# Fitting a minibinder to the loops of a cupin protein

A surface made mostly of loops mixes exposed backbone, charged groups and nonpolar side chains. A binder must cover the nonpolar parts without stranding polar groups away from water. This was the problem posed by a cupin domain-containing protein from Streptomycetaceae.

Target: MNSDSDLQIAGDILEVQHLLQPAREHPSTVSEFVGLARSIAADRTRWAGLVRYDTTTRWYHRLQTGPGYEVWLLSWVPGQGSGRHDHGRSAGVLTVLEGELTEHTERGHQALGAGAQRAFAPGYVHEVVNDSLEPAVSLHIYYPGLTEMPMHAAQCAPTAVDVVPA

Starting 80-residue minibinder: MLTPQEVFDLMDDYDQRAVEKAFELAPGTVSPEQAFFILVKNVLKVAGYEFGYLIDGDDFYIELSEKALRQIRERKAAEQ

A model of the two together, with the target as the first chain:
Amino acid sequence: MNSDSDLQIAGDILEVQHLLQPAREHPSTVSEFVGLARSIAADRTRWAGLVRYDTTTRWYHRLQTGPGYEVWLLSWVPGQGSGRHDHGRSAGVLTVLEGELTEHTERGHQALGAGAQRAFAPGYVHEVVNDSLEPAVSLHIYYPGLTEMPMHAAQCAPTAVDVVPA
Amino acid sequence: MLTPQEVFDLMDDYDQRAVEKAFELAPGTVSPEQAFFILVKNVLKVAGYEFGYLIDGDDFYIELSEKALRQIRERKAAEQ
Repeated sequence: MNSDSDLQIAGDILEVQHLLQPAREHPSTVSEFVGLARSIAADRTRWAGLVRYDTTTRWYHRLQTGPGYEVWLLSWVPGQGSGRHDHGRSAGVLTVLEGELTEHTERGHQALGAGAQRAFAPGYVHEVVNDSLEPAVSLHIYYPGLTEMPMHAAQCAPTAVDVVPA
Repeated sequence: MLTPQEVFDLMDDYDQRAVEKAFELAPGTVSPEQAFFILVKNVLKVAGYEFGYLIDGDDFYIELSEKALRQIRERKAAEQ
């Protein structure tokens, strides 16, 4: 009788990290946000019917919010870009859902096709652009939430019309 | 200076289809003329052509560099 409860952790201490850490009720790590983005991407019924496009600015839609994070859906007609930016104190996970985006950094650039994911630490500077001839769709998770970034130049200024490329 | 339609007509079929597809997907937050101009500019940028542009009231113009004019004509001719 007397010690049944004392056995719950004895023999498996080296293998019981999951029992010593209570399950979190919501995502809070980069691995968990990468997983959340993948689960949303895999279930097209959660996003594909919402997608719209805008010629003057990237289209964006806040898909969901949770404790300490936001999930955004963006679309990009050919040539639309974010401009060079960082995410302030927020970390981020970018997932390409359709088409292709190109990330530009000080080290060069790389193409990100459908399914590709990139995680960004706070303060990381880059530019993301649709350098392809097909429309693209992407999913962005920010933690903590980055309500200011989705409202950047996309709502406030005509981006493609007022920019002189040369 | 060329109009957006004149530039569009110089593009190869692949670039023209890109303009048309995006135009069909993104109805109506600006005039059709402005939307077409934006999309032609975007496709020129993606395809790597050097150009400038001018907006004069409701009129839109694009100036391709001499190099870009040569390149776009070469690509169009190579299609045929």

All structures and changes in binding described here were computed, not measured. Each variant was compared with the parent sequence, the best design up to that point. Mutations always refer to the binder.

## Ala26→Ser

Ala26→Ser was predicted to impair binding. In the loop after helix 2, alanine had rested against target Tyr53 and Asp54; serine kept Tyr53 but exchanged Asp54 for Thr55. Its hydroxyl gained no hydrogen bond to the target, possibly leaving the cost of shedding water unpaid.

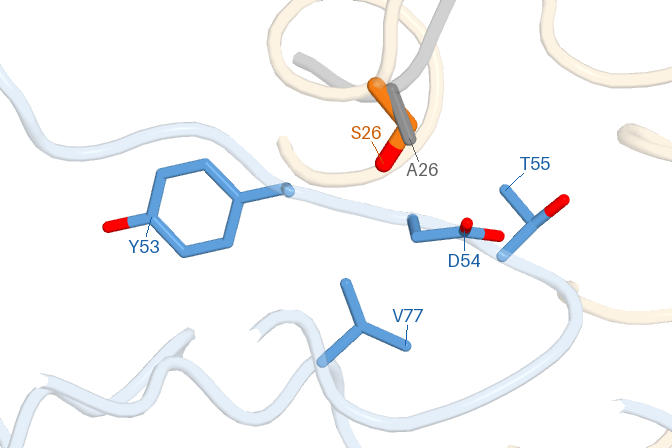
Binder Ala26→Ser near target Tyr53, Asp54 and Thr55, with the old side chain gray, the new one orange and target residues blue. Here and below, any dashes link polar atoms that lie close in one sampled model; the discussion ignores those that don't recur across predictions.

## Leu25→Asn

With Leu25→Asn, the binder was predicted to bind far worse. This helix 2 leucine had lain against target Tyr53 and Pro135, and the variant could not be placed reliably. A polar amide was probably a poor partner for those two rings.

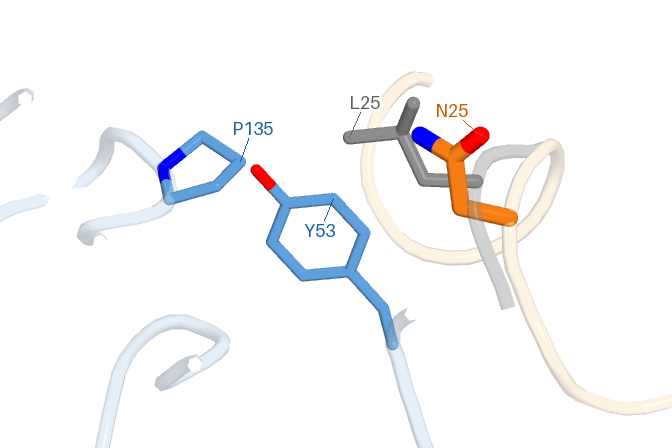
Leu25→Asn, overlaid on the earlier pose, beside target Tyr53 and Pro135.

## Ile38→Thr and Leu39→Ile

Together, Ile38→Thr and Leu39→Ile were predicted to impair binding severely. On helix 3, Ile38 had grazed target Thr55 and Thr56, while Leu39 sat against Thr55 and Val77. No dependable pose emerged; lost nonpolar surface or altered branching could have been responsible.

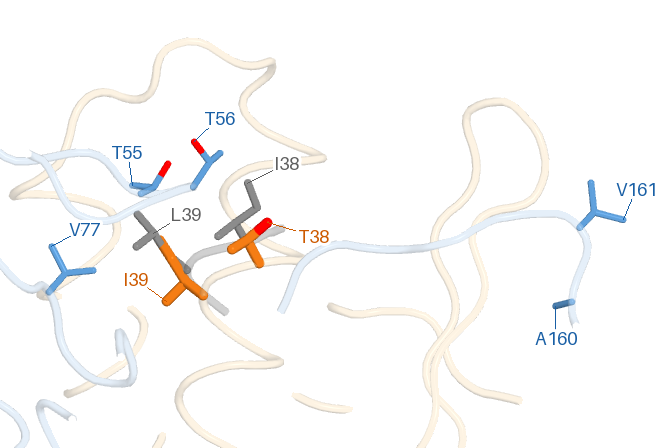
Ile38→Thr and Leu39→Ile near target Thr55, Thr56 and Val77.

## Lys41→Leu

The Lys41→Leu variant was predicted to bind worse. Lysine, on helix 3, had brushed target Ala160 and Val161, whereas leucine found no lasting partner. Binder Lys45 gained a hydrogen bond to target Gly79's backbone, so the contacts did not readily explain the decline.

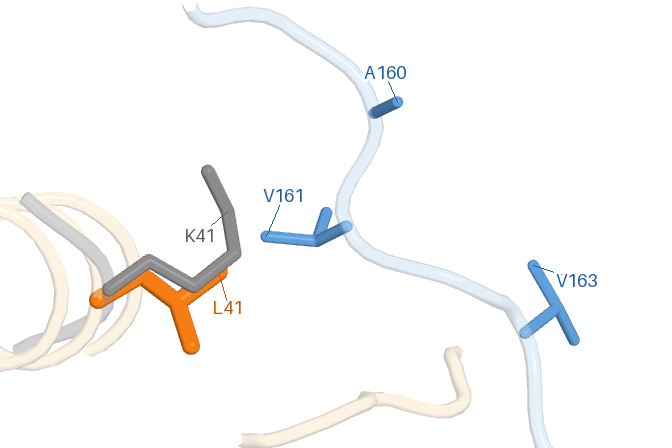
Lys41→Leu near target Ala160 and Val161.

## Asn42→His

Asn42→His was predicted to make binding much worse. From helix 3, asparagine had nestled against target Pro78 and Gly79, hydrogen-bonding to the Pro78 backbone. The variant's placement was uncertain, suggesting that a bulkier ring could not reproduce the amide's geometry.

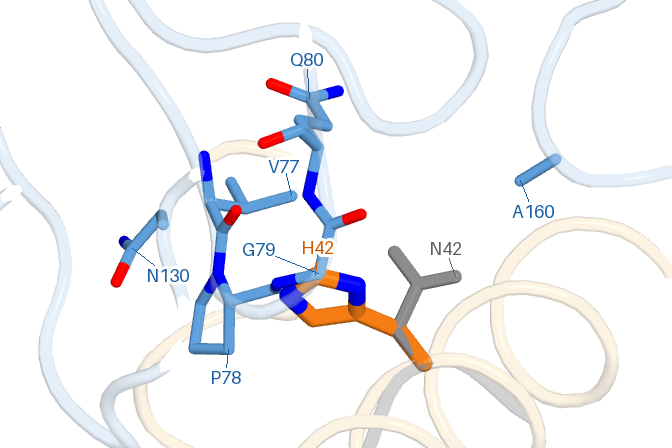
Asn42→His, superimposed on the earlier pose, beside target Pro78 and Gly79.

## Val30→Tyr

Val30→Tyr was predicted to impair binding. Both side chains at this loop position touched target Thr56, so the ring brought no new partner. Elsewhere, binder Thr29 settled against target Asp54 and binder Val46 left target Pro78; the cause remained unclear.

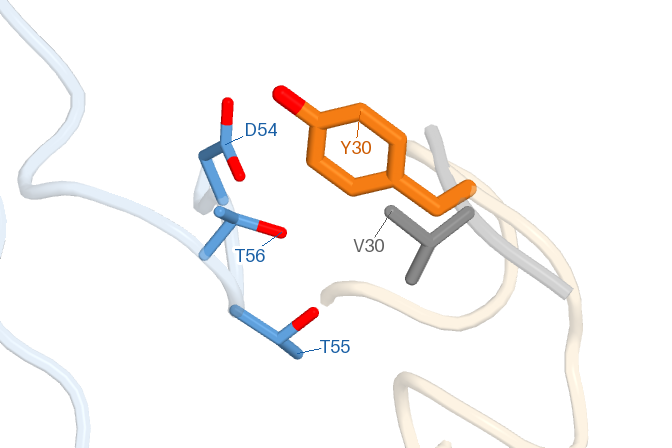
Val30→Tyr beside target Thr55 and Thr56.

## Ala18→Ser and Ala47→Arg

The variant carrying Ala18→Ser and Ala47→Arg was predicted to bind better and became the parent sequence. On helix 2, serine preserved alanine's contact with target Leu133 and added a hydrogen bond to its backbone. On helix 3, arginine just reached Leu133, where alanine had made no stable contact.

Binder Ala26 and Lys45 also gained hydrogen bonds to target Thr55 and Gly79, respectively, while binder Leu39 and Val46 lost touch with target Val77 and Pro78. Satisfying exposed backbone plausibly helped, but neither mutation could be credited alone.

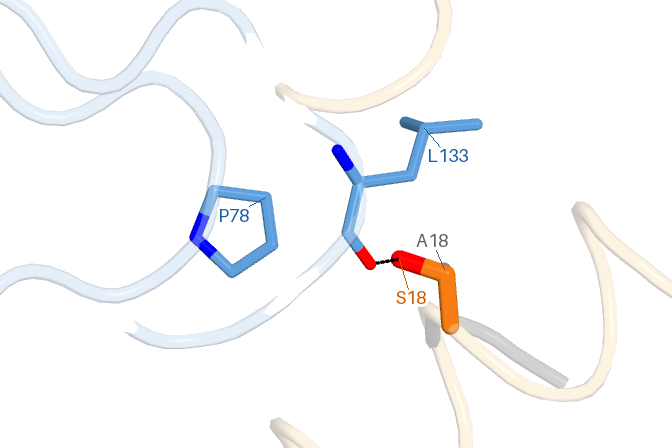
Ala18→Ser beside target Pro78 and Leu133.

## Ala22→Gly and Val30→Thr

Combining Ala22→Gly with Val30→Thr was predicted to impair binding. Glycine gave up alanine's contact with target Val77 and only skimmed Thr55, while threonine retained Thr56. The binder shifted, and its Ala26 lost the hydrogen bond to target Thr55. Glycine may have loosened helix 2, though its effect was not isolated.

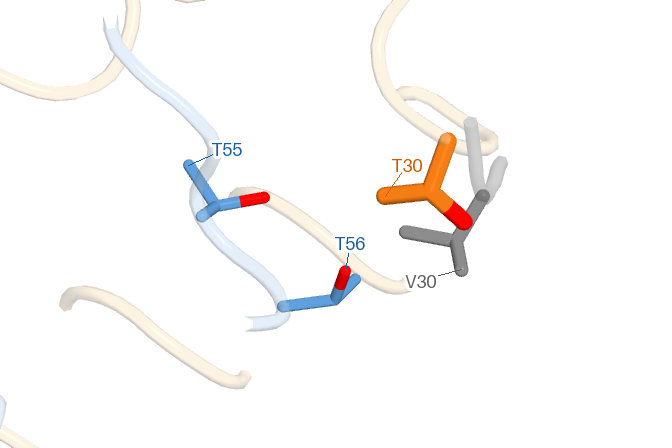
Val30→Thr beside target Thr55 and Thr56.

## Val46→Ser

After Val46→Ser, the design was predicted to bind far worse. Valine, on helix 3, had covered target Asp131, Ser132 and Leu133; with serine, no convincing arrangement was found. This stretch of loop seemed to need a nonpolar cover.

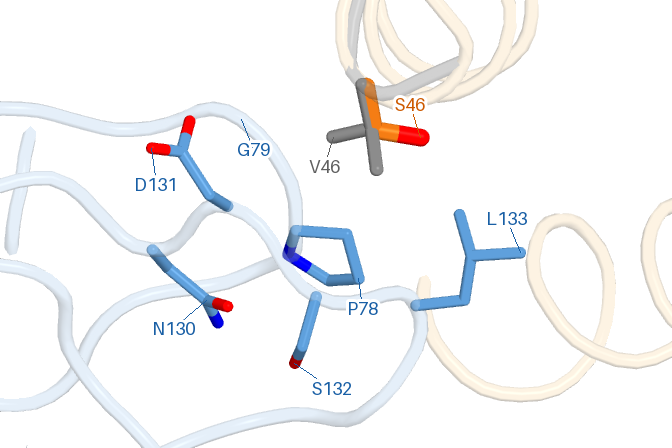
Val46→Ser, overlaid on the earlier pose, near target Asp131, Ser132 and Leu133.

## Asp15→Val

Asp15→Val was predicted to improve binding greatly and entered the parent sequence. Aspartate, on helix 2, had scarcely reached target Leu133, whereas valine pressed against it. The likely benefit was burying more of that leucine while removing a negative charge from the neighborhood of an acidic loop.

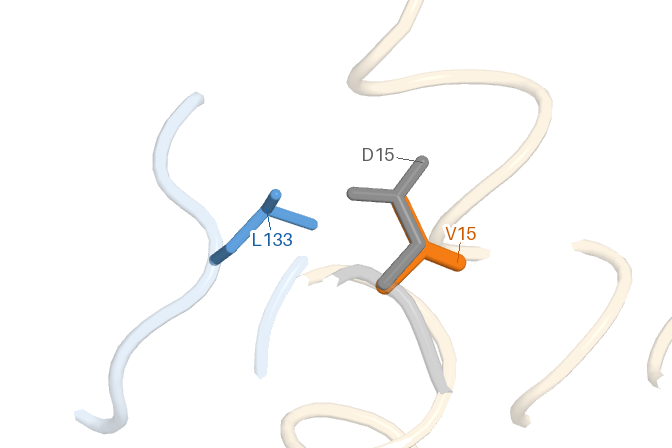
Asp15→Val beside target Leu133, with the old binder superimposed on the new pose.

## Asp9→Asn and Ala26→Ser

With Asp9→Asn and Ala26→Ser, the binder was predicted to bind about as well as before. Position 9, on helix 1, stayed clear of the target. Ser26 kept alanine's contacts and this time added a hydrogen bond to target Thr55, perhaps just offsetting the hydroxyl's loss of water. Neither mutation was retained.

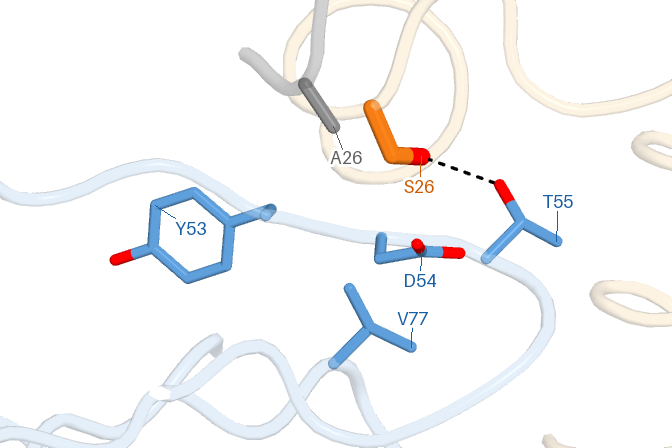
Ala26→Ser near target Tyr53, Asp54 and Thr55.

## Ala22→Leu and Leu39→Gln

The pairing of Ala22→Leu and Leu39→Gln was predicted to impair binding sharply. Leu22 reached beyond target Val77 to Pro78 and Pro135, while Gln39 kept Thr55 but lost Val77. The binder moved, separating its Leu25 from target Pro135. Crowding at 22 or polarity at 39 may have outweighed the added contacts.

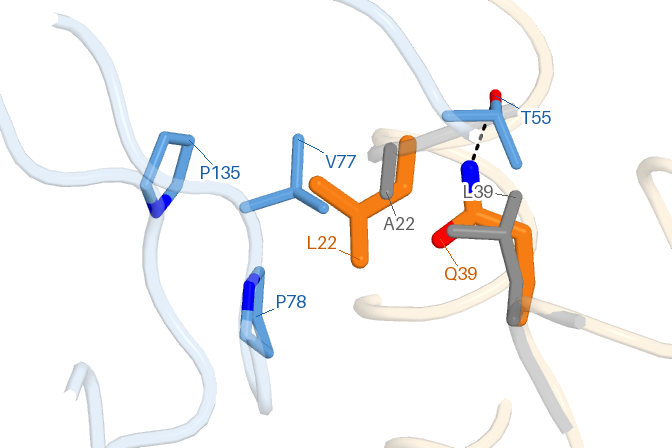
Ala22→Leu and Leu39→Gln among target Thr55, Val77, Pro78 and Pro135.

## Leu39→Phe and Arg47→Lys

A variant with Leu39→Phe and Arg47→Lys was predicted to bind much worse. Phenylalanine held target Thr55 but not Val77, and lysine, like arginine, merely grazed Leu133. Binder Val15 lost target Leu133, and binder Tyr14 lost the hydrogen bond it made to target Glu134 in the parent sequence. Either mutation might have disturbed the fit.

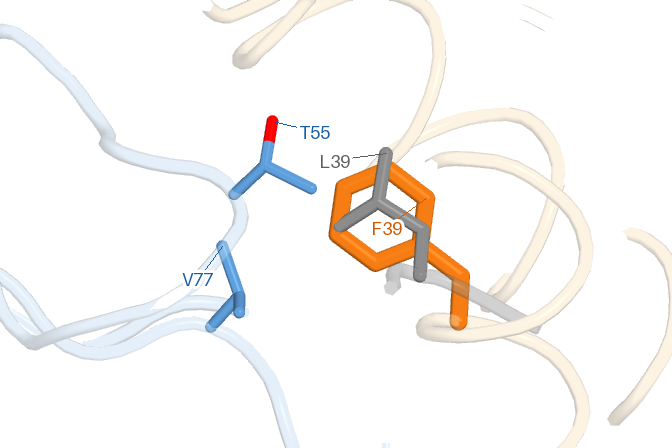
Leu39→Phe beside target Thr55 and Val77.

## Tyr14→Glu

Tyr14→Glu was predicted to leave binding essentially unchanged and was not kept. Glutamate, on helix 2, still leaned on target Leu133, but the hydrogen bond to Glu134 disappeared, as did that between binder Ala26 and target Thr55. These bonds apparently contributed little.

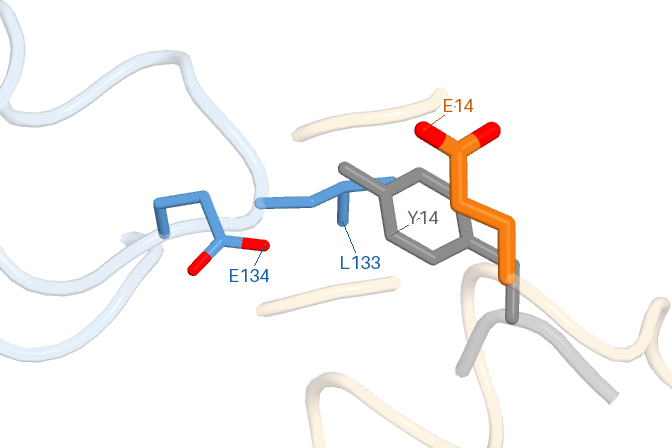
Tyr14→Glu beside target Leu133 and Glu134.

## Ser18→Leu and Val46→Thr

Ser18→Leu with Val46→Thr was predicted to impair binding greatly. Leu18 touched target Ser132 and Leu133 but lacked serine's hydrogen bond. Thr46 left the Asp131–Leu133 stretch for target Val129 and the Gly79 backbone. As the binder shifted, its Lys21 lost a salt bridge to target Glu134 and its Val15 left Leu133. Added bulk or added polarity could have driven the move.

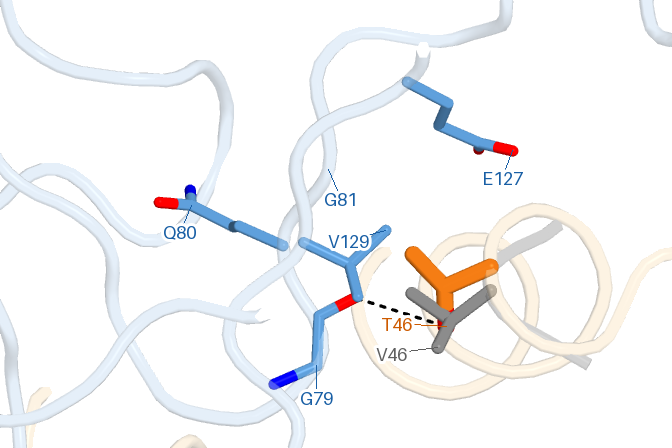
Val46→Thr near target Gly79 and Val129, with the old binder overlaid on the new pose.

## Arg47→His

The Arg47→His variant was predicted to bind far worse. Histidine pressed on target Leu133 more closely than arginine had, but binder Val15 lost that leucine and binder Tyr14 lost its bond to target Glu134. The same losses had accompanied Lys47, hinting that arginine supported the arrangement indirectly.

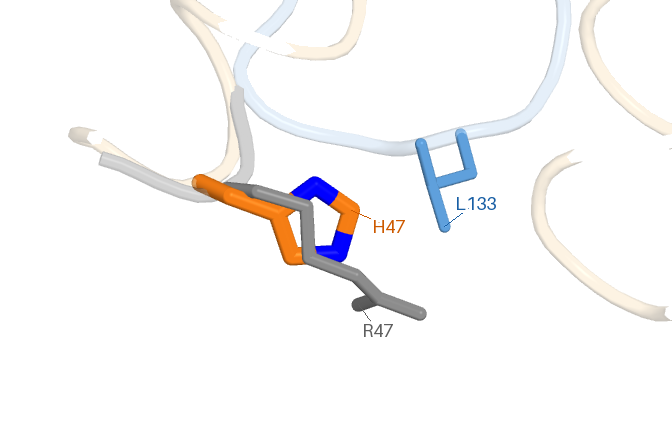
Arg47→His beside target Leu133.

## Lys45→Asn and Glu50→Leu

Lys45→Asn and Glu50→Leu were jointly predicted to impair binding severely. Position 45, on helix 3, lost its light contact with target Gly79; loop position 50 had no stable target partner before or after. The binder shifted, separating its Tyr14, Val15 and Asn42 from target Glu134, Leu133 and Pro78, respectively. The mutated residues' own contacts did not explain so large an effect.

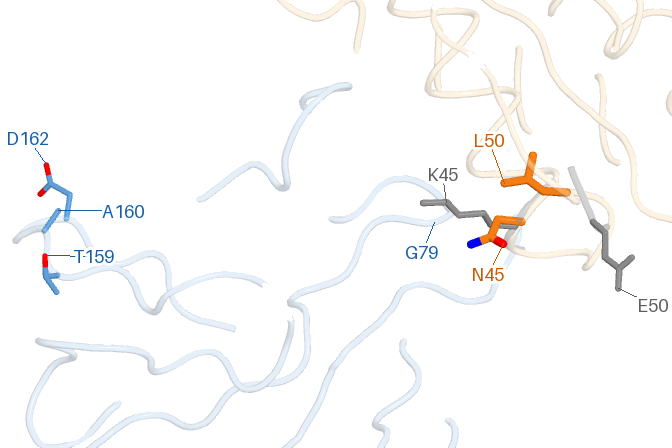
Lys45→Asn and Glu50→Leu near target Gly79, Thr159, Ala160 and Asp162.

## What the target wants from a binder

The best design carried Asp15→Val, Ala18→Ser and Ala47→Arg. It was predicted to bind far better than the starting design, with a confidently modelled interface.

Final sequence: MLTPQEVFDLMDDYVQRSVEKAFELAPGTVSPEQAFFILVKNVLKVRGYEFGYLIDGDDFYIELSEKALRQIRERKAAEQ

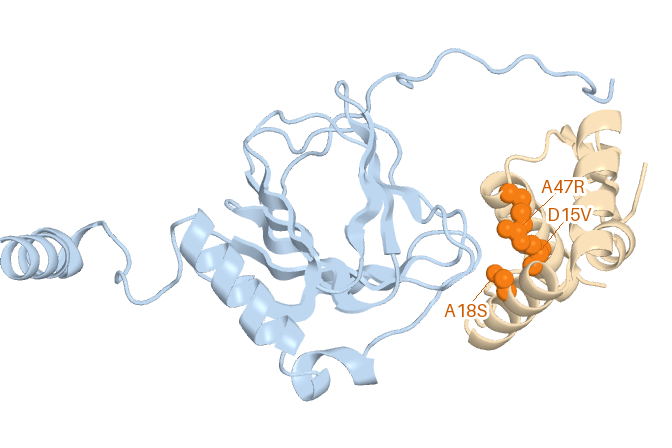
The final complex, with the target pale blue, the binder pale orange and side chains that differ from the start as orange spheres.

The predictions favored surrounding target Leu133 with compact nonpolar side chains, notably binder Val15 and Val46, alongside Val43. Binder Leu25 supplied a similar cover for target Tyr53 and Pro135. Near target Val77, binder Ala22 and Leu39 were never bettered, although their replacements always came with another mutation.

Among polar groups, the predictions favored small ones that met exposed backbone: binder Asn42 at target Pro78 and, less certainly, binder Ser18 at target Leu133. Arginine was preferred at binder position 47 despite little direct contact, while position 14 tolerated losing its ring.

They argued against polar replacements at binder positions 25 and 46, aspartate at 15, leucine at 41, and rings at 30, 42 and 47. Extra contacts were not enough, especially when they came at the expense of the packing around target Leu133.